User: The target is the crossover junction endodeoxyribonuclease RuvC from Spirochaetales: MKVILGIDPGLAAIGYGLIAFGNNRYQYLDHGVIHTAAHQPMGERLVQIYQGISELIKKYQPHEAAIETLYFAKNRKSAISVAQARGVILFALAQAGVPFGEYTPLQLKQAVVGRGRGRPDKAQVQEMIRIILGLSTIPTPDHGADALAAAICHAGRSAMVQIVSLAER

The starting design is a 67-residue minibinder: PYTSKTMFAYQMLNELLEVGEEARRRPGRLLRVLRREFRQIVREEPAAADFLTPADWRLLQRYFGRR

Modelled complex:
């Protein structure tokens, strides 16, 4: 079984999700959110993010991680703060020797609900995450659910990449 | 109800949907391997298809079904 750490990056709220996968099956491990307070200096917030991610790595010893791809949007304020937090998260992963995949929001959604559902609402996506992981209730809060989706996406993409790689040899 | 193996199979069907468009543009060994994977998934975990929309199921059949 491979342990995957999914991350929904942010400054005030960083979602995390832990799953194991192997032998063509999933196992839910944990999810949650790391919070930092807006009134704190940026450096202290970034230290808290680093420490929170490092504690997760120590506790769960993930083999791989999955994080949402950074893309630039017109909302400069959000993009800059997310990029700063994301940099600290990537540093923690690299320092611990944890390889990671990056996925777009569209890739995350399609991994969970497929292509043919048009524009599923958030509740439909969250219900599929619950079903996929065999949970009794929808995972909350939203950041943690999004982080679980990243881990699910990584597991499926990793398996498919292996198949495609072998076929192209 | 459905097992973890069924849900992973569903995930793999979603991944096949993603790669099927490109594999169809490059027929050959990749397409044959992906068809084999599709048939194996459906054979071993037929309930995984219960989570697909009819449109997604028709696409998979078009990409990877017989002929």

Where does it sit?

Advisor: Its first helix lies across the target's Phe21, Arg25, Tyr26, Ala111, Ile132 and Met160. Its second follows the target helix bearing Ile163 and Val164, and its later helices meet the target loop around Arg115. All structures and binding effects here are computational predictions, with no experimental measurements. Mutations are in the binder, their contact partners are in the target, and each variant is built on and compared with the best design so far.

User: Ser4 touches Arg25 and hydrogen-bonds to Tyr26's backbone, while Met7 rests on Ile131 and Ile132. Would dropping S4E+M7L from the panel mean missing a better binder?

Advisor: No, predicted binding declines sharply. Glu4 gains a salt bridge with Arg25 but gives up the backbone bond, which may matter more. Leu7 touches the same isoleucines, though its branched shape could also be responsible.

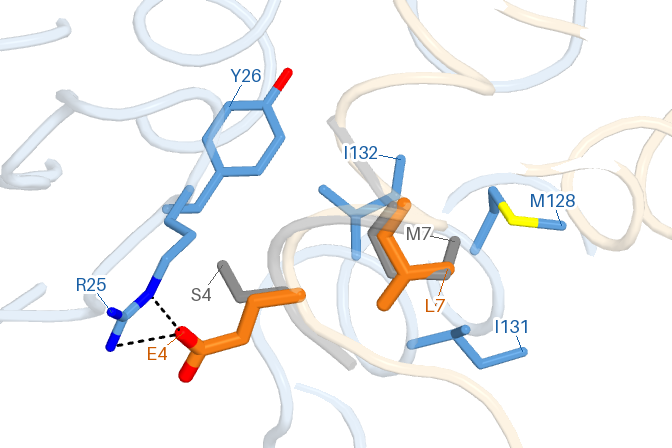
M7L and S4E near target Arg25, Tyr26, Ile131 and Ile132, with old side chains gray, new ones orange and target residues blue. In every panel, a dashed line is a polar contact in that particular model; only those that persist from model to model count as bonds in the text.

User: Gln11 sits against Tyr26 and Ala111, and Glu18 grazes Gln110, Arg115 and Arg157. What's Q11N+E18K likely to do to binding?

Advisor: Likely nothing, so neither mutation is kept. Asn11 hydrogen-bonds to Tyr26 and Lys18 to Gln107's backbone, but binder Val19 leaves Met160. Gains and losses may cancel.

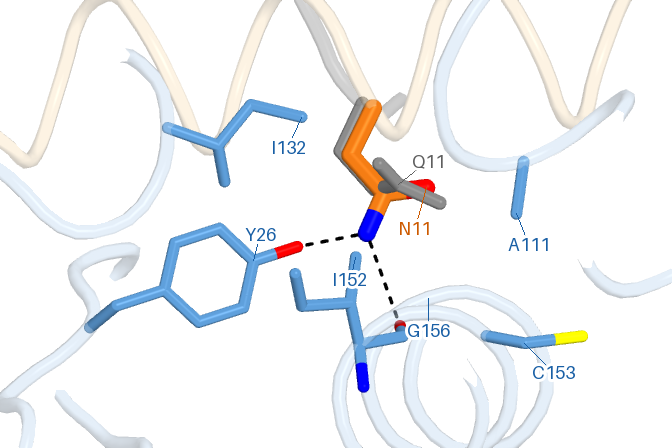
Q11N with target Tyr26, Ala111 and Ile152.

User: Phe8 nestles among Phe21, Asn24, Arg25 and Tyr26. Does S4E+F8L, which also removes Ser4's backbone bond, improve complementarity?

Advisor: No, predicted binding worsens. Leu8 loses Arg25, and Glu4 lies against Ile132 with no salt bridge. Leucine may fill this patch less well than an aromatic ring, though Glu4 is also suspect.

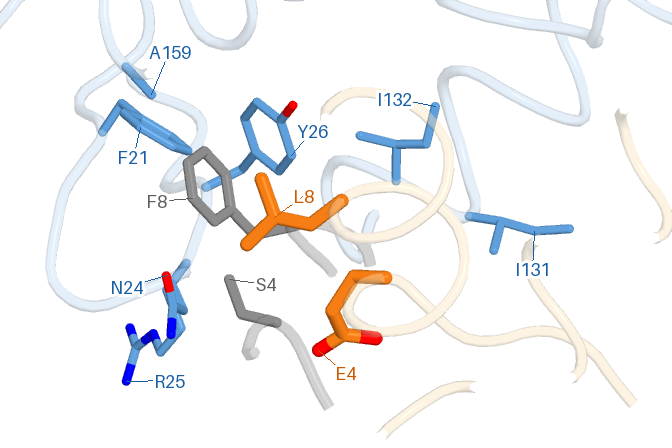
F8L and S4E with target Phe21, Asn24, Arg25, Tyr26 and Ile132.

User: Phe51 covers Met128 and Ile131, and its backbone bonds to Arg117. Asp56 bonds to the backbone of Arg115 and Gly116. Would I miss anything by skipping F51E+D56S?

Advisor: No, binding is predicted to decline. Glu51 keeps only the backbone bond, and Ser56 has no lasting contact. Binder Glu18 gains a salt bridge with Arg115, apparently too little to replace the hydrophobic cover and loop bonds.

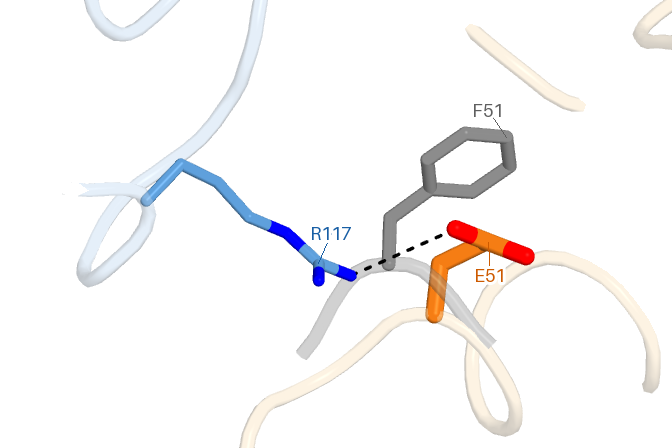
F51E near target Arg117, with the old binder laid onto the new pose.

User: Lys5 lies against the similarly charged Arg25, and Glu15 against Gly156, Arg157 and Met160. What should I expect from K5R+E15P?

Advisor: Much weaker predicted binding. The variant cannot be placed reliably, so its contacts are unknown. Proline lacks the amide hydrogen a helix needs and probably disrupts the main binding helix.

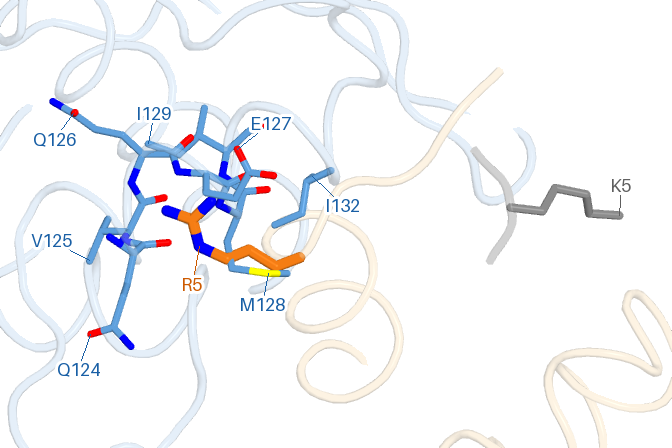
K5R, with the variant laid onto the earlier design's pose and target Gln124, Met128 and Ile132 drawn.

User: Arg29 bonds to the backbone of Ala167 and Arg169, and Tyr63 just brushes Arg115. Does R29K+Y63L improve the fit?

Advisor: No, predicted binding is about the same, and neither is kept. Lys29 makes the same bonds and Leu63 has no stable partner. Either basic side chain seems adequate at 29, and Tyr63 appears dispensable.

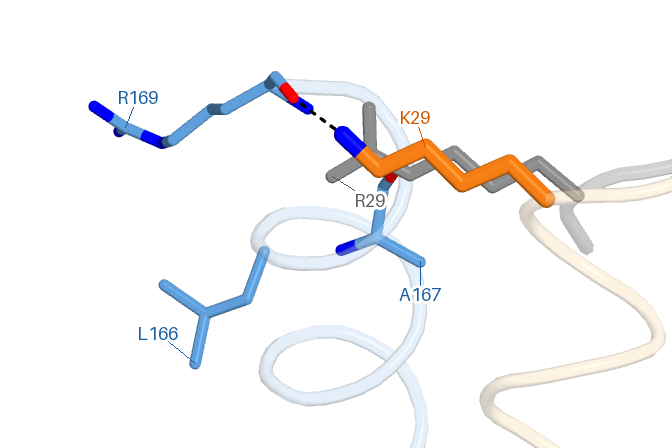
R29K with target Leu166, Ala167 and Arg169.

User: Gln11 still touches Tyr26 and Ala111, and Asp56 the backbone of Arg115 and Gly116. I'm tempted to drop Q11N+D56E. Would I miss a better binder?

Advisor: Yes, it is predicted to bind better and becomes the best design so far. Asn11 hydrogen-bonds to Tyr26 and Ala111's backbone, Glu56 forms a salt bridge with Arg115, and binder Ser4 gains a bond to Ile132's backbone. The shorter amide and longer acid plausibly suit their partners, but their contributions can't be separated.

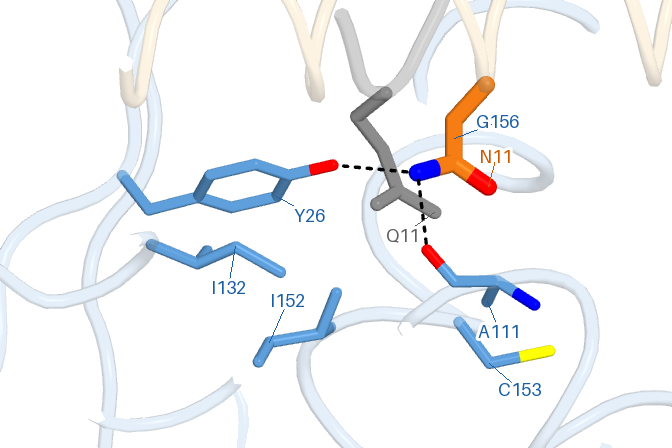
Q11N with target Tyr26, Ala111 and Ile132.

User: Tyr2 skims Ile131, and Glu37 leans on Ile163. What's Y2E+E37D likely to do?

Advisor: Likely diminish binding. Glu2 has no lasting contact and Asp37 hardly reaches Ile163. Losing nonpolar surface beside these isoleucines may be the cost.

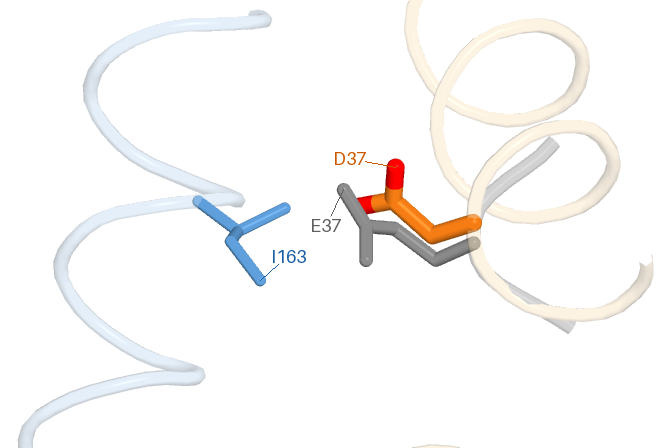
E37D beside target Ile163.

User: Met7 now lies on Met128 and Ile132, and Leu52 grazes Arg115. Does M7Y+L52V improve complementarity?

Advisor: No, predicted binding is far worse. Tyr7 touches Tyr26, Ile131 and Ile132 but leaves Met128, and binder Ser4 loses its Ile132 bond. Val52 only brushes Arg117. The rigid ring may fit less readily than flexible methionine.

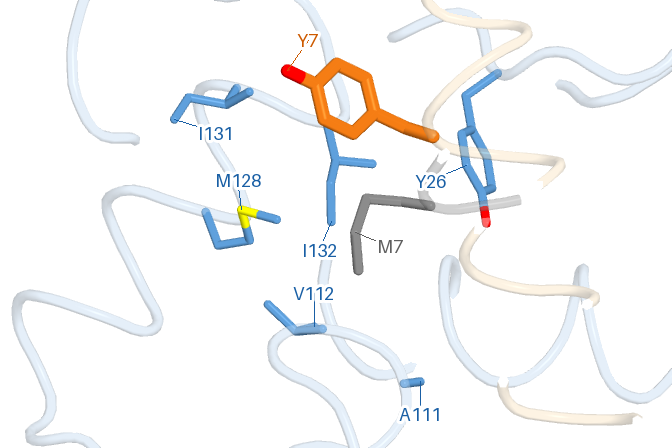
M7Y with target Tyr26, Met128, Ile131 and Ile132.

User: Tyr2 has only its light touch on Ile131, while Leu16 rests on Met160. Would leaving out Y2Q+L16Q cost me a better binder?

Advisor: No, predicted binding falls steeply, and no dependable binding arrangement emerges. A polar amide at 16 may spoil the hydrophobic contact with Met160 or the binder's own fold, though Gln2 could contribute.

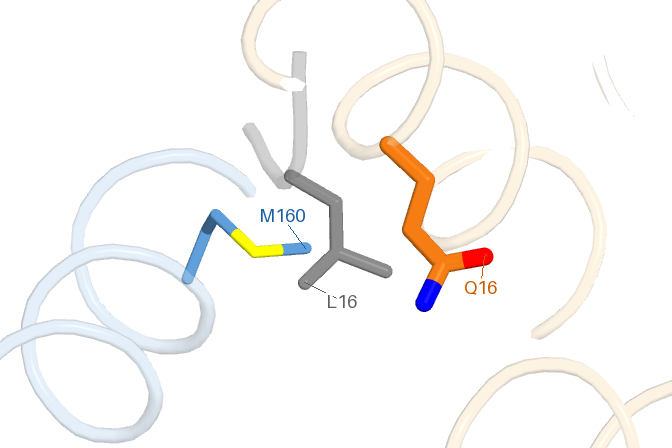
L16Q beside target Met160.

User: Glu15 touches Gly156 and Met160 and now has a salt bridge with Arg157. Thr53 skims Arg115. How is E15Q+T53D likely to affect binding?

Advisor: It likely weakens it. Gln15 keeps the same neighbors without the salt bridge, and Asp53 only grazes Arg115 and Gly116. That suggests the charge at 15 matters.

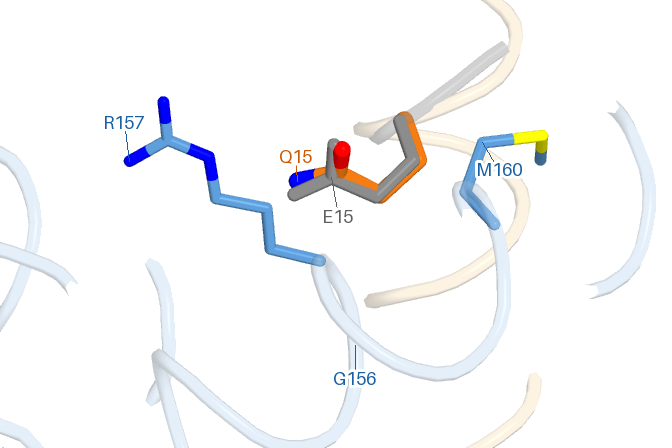
E15Q with target Gly156, Arg157 and Met160.

User: Asn11 bonds to Tyr26 and Ala111's backbone, and Glu37 touches Ile163. Does N11L+E37Y make a better interface?

Advisor: No, predicted binding worsens greatly. Leu11 contacts Tyr26, Ala111 and Ile152, while Tyr37 stays on Ile163. Leucine's side chain cannot hydrogen-bond, so it probably leaves polar target groups unsatisfied.

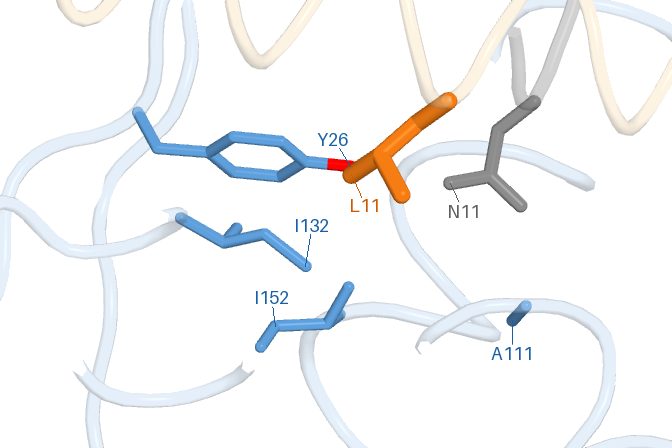
N11L with target Tyr26, Ala111 and Ile152.

User: Lys5 still lies against Arg25, and Asn14 hydrogen-bonds to Arg115. If I drop K5R+N14R, do I miss a better binder?

Advisor: Yes, predicted binding improves, making this the best design so far. Arg5 bonds to Asn23's backbone despite remaining near Arg25, while Arg14 only brushes Gln110, Ala111 and Cys153. Binder Tyr2 and Phe51 settle against Arg117, and Phe51 against Met128 too. These contacts may explain the gain, though neither mutation is isolated. The result also points to proline as the problem in K5R+E15P.

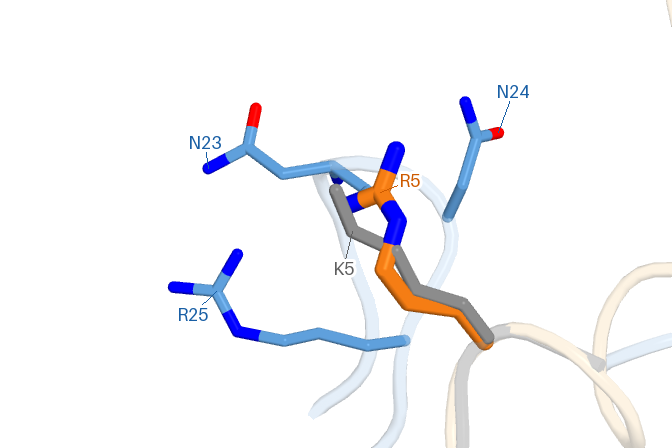
K5R with target Asn23, Asn24 and Arg25.

User: Leu30 touches Val164, and Glu56 pairs with Arg115. What's L30M+E56K likely to do?

Advisor: Likely reduce binding. Met30 additionally reaches Ala167 and Glu168, but Lys56 loses the salt bridge, and binder Phe51 loses contact with Gly116 and Arg117. A positive charge probably suits this arginine-rich loop poorly.

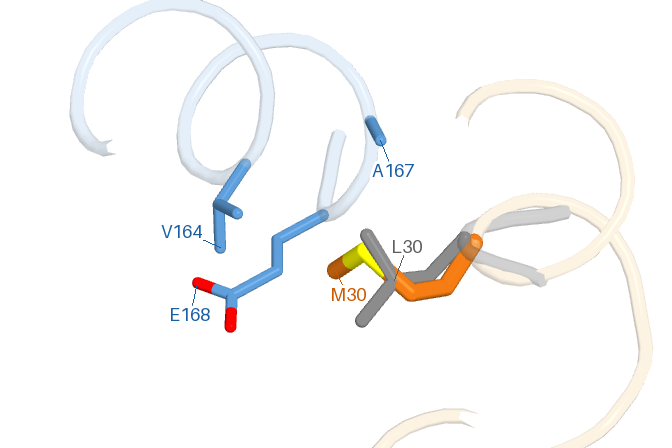
L30M with target Val164, Ala167 and Glu168.

User: Asn11 holds Tyr26 and Ala111, and Glu56 holds Arg115. Does restoring the starting residues with N11Q+E56D improve complementarity?

Advisor: No, predicted binding worsens. Asp56 keeps the salt bridge, and Gln11 still bonds to Tyr26 but trades Ala111's backbone for Ile152's. Binder Ser4 and Arg5 lose their bonds to Tyr26 and Asn23, so the longer amide may nudge the helix out of place.

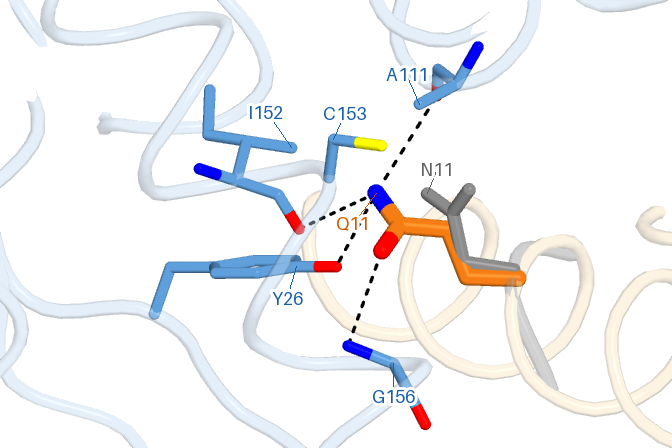
N11Q with target Tyr26, Ala111 and Ile152.

User: Leu16 rests on Met160, and Leu34 grazes Met160 and Ile163. Would omitting L16I+L34F mean missing a better binder?

Advisor: No, predicted binding declines. Ile16 keeps Met160, and Phe34 presses against Met160 and Val164. The contacts don't explain the loss.

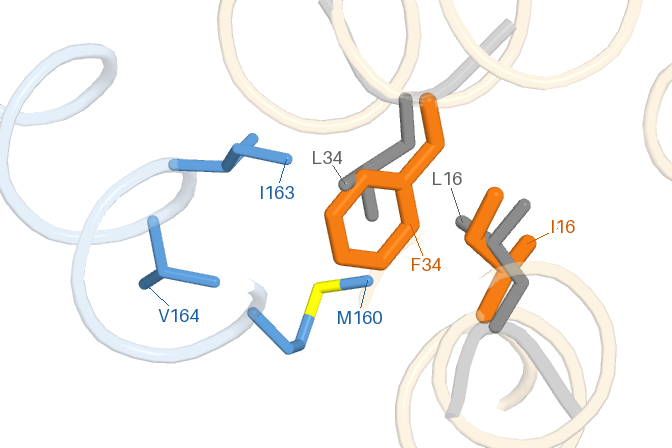
L34F and L16I with target Met160, Ile163 and Val164.

User: Glu15 pairs with Arg157 and touches Gly156 and Met160, while Thr53 now rests on Arg115. What would E15D+T53I likely do?

Advisor: Likely diminish binding a great deal. Ile53 keeps Arg115, but Asp15 loses Gly156 and bonds to Arg157's backbone instead of forming the salt bridge. Alongside the glutamine variant, this suggests position 15 needs both length and charge.

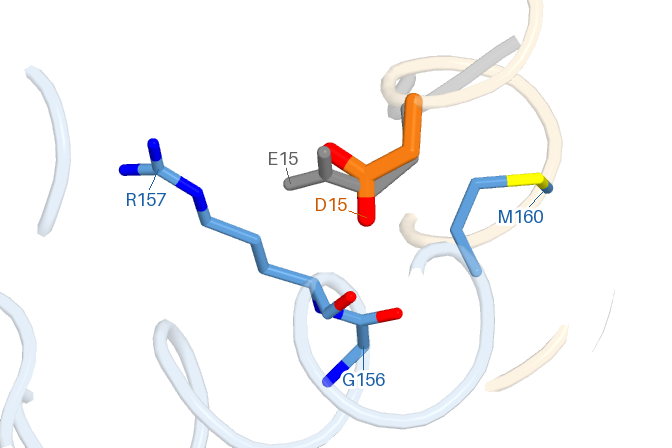
E15D with target Gly156, Arg157 and Met160.

User: Met7 lies on Met128 and Ile132, and Phe8 among Phe21, Asn24, Arg25 and Tyr26. Does M7L+F8I improve the fit?

Advisor: No, predicted binding is much worse. Leu7 trades Met128 for Val112, and Ile8 keeps the same neighbors. Binder Ser4 and Asn11 lose their bonds to Tyr26, and Arg5 its bond to Asn23. The branched side chains may seat the helix differently.

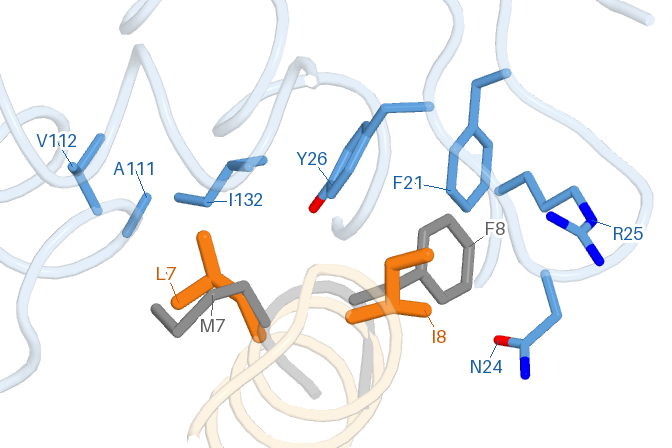
F8I and M7L with target Phe21, Tyr26, Val112 and Ile132.

User: Which design is best overall?

Advisor: The one carrying K5R+Q11N+N14R+D56E, which has a confidently modelled interface and far better predicted binding than the start: PYTSRTMFAYNMLRELLEVGEEARRRPGRLLRVLRREFRQIVREEPAAADFLTPAEWRLLQRYFGRR

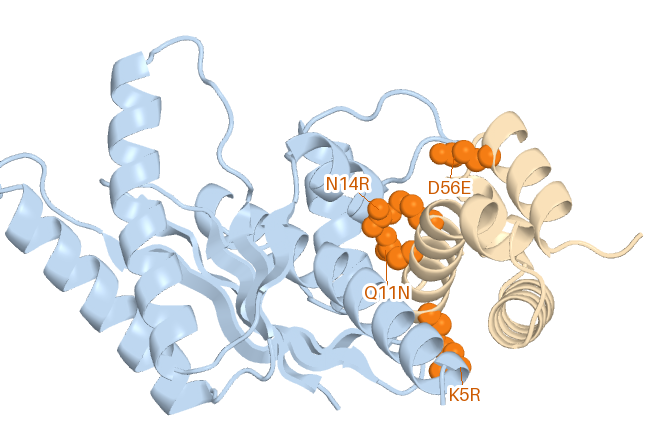
The final complex, with the target pale blue, the binder pale orange and side chains that differ from the start as orange spheres.

User: What does this target want from a binder?

Advisor: The predictions favor a first helix that combines hydrophobic contact with well-placed hydrogen bonds. That means a small Ser4 bonding to the backbone of target Tyr26 and Ile132, a flexible Met7 on Met128 and Ile132, an aromatic Phe8 beside Phe21, and a short, polar Asn11 linking Tyr26 and Ala111. Arg5, which reaches Asn23, is favored together with Arg14. Further along, binder Met12, Leu16 and Val19 cover target Met160, and Glu15 has the length and charge for Arg157.

At the target loop, they favor an aromatic binder Phe51 against Arg117 and Met128, and an acidic Glu56 facing Arg115. Binder position 29 accepts arginine or lysine.

They disfavor proline in the first helix, branched or bulky replacements at 7, aliphatic ones at 8, leucine at 11, glutamine at 16, a shorter or neutral residue at 15, and a positive charge at 56. Because mutations come in pairs, each single-position preference remains an inference.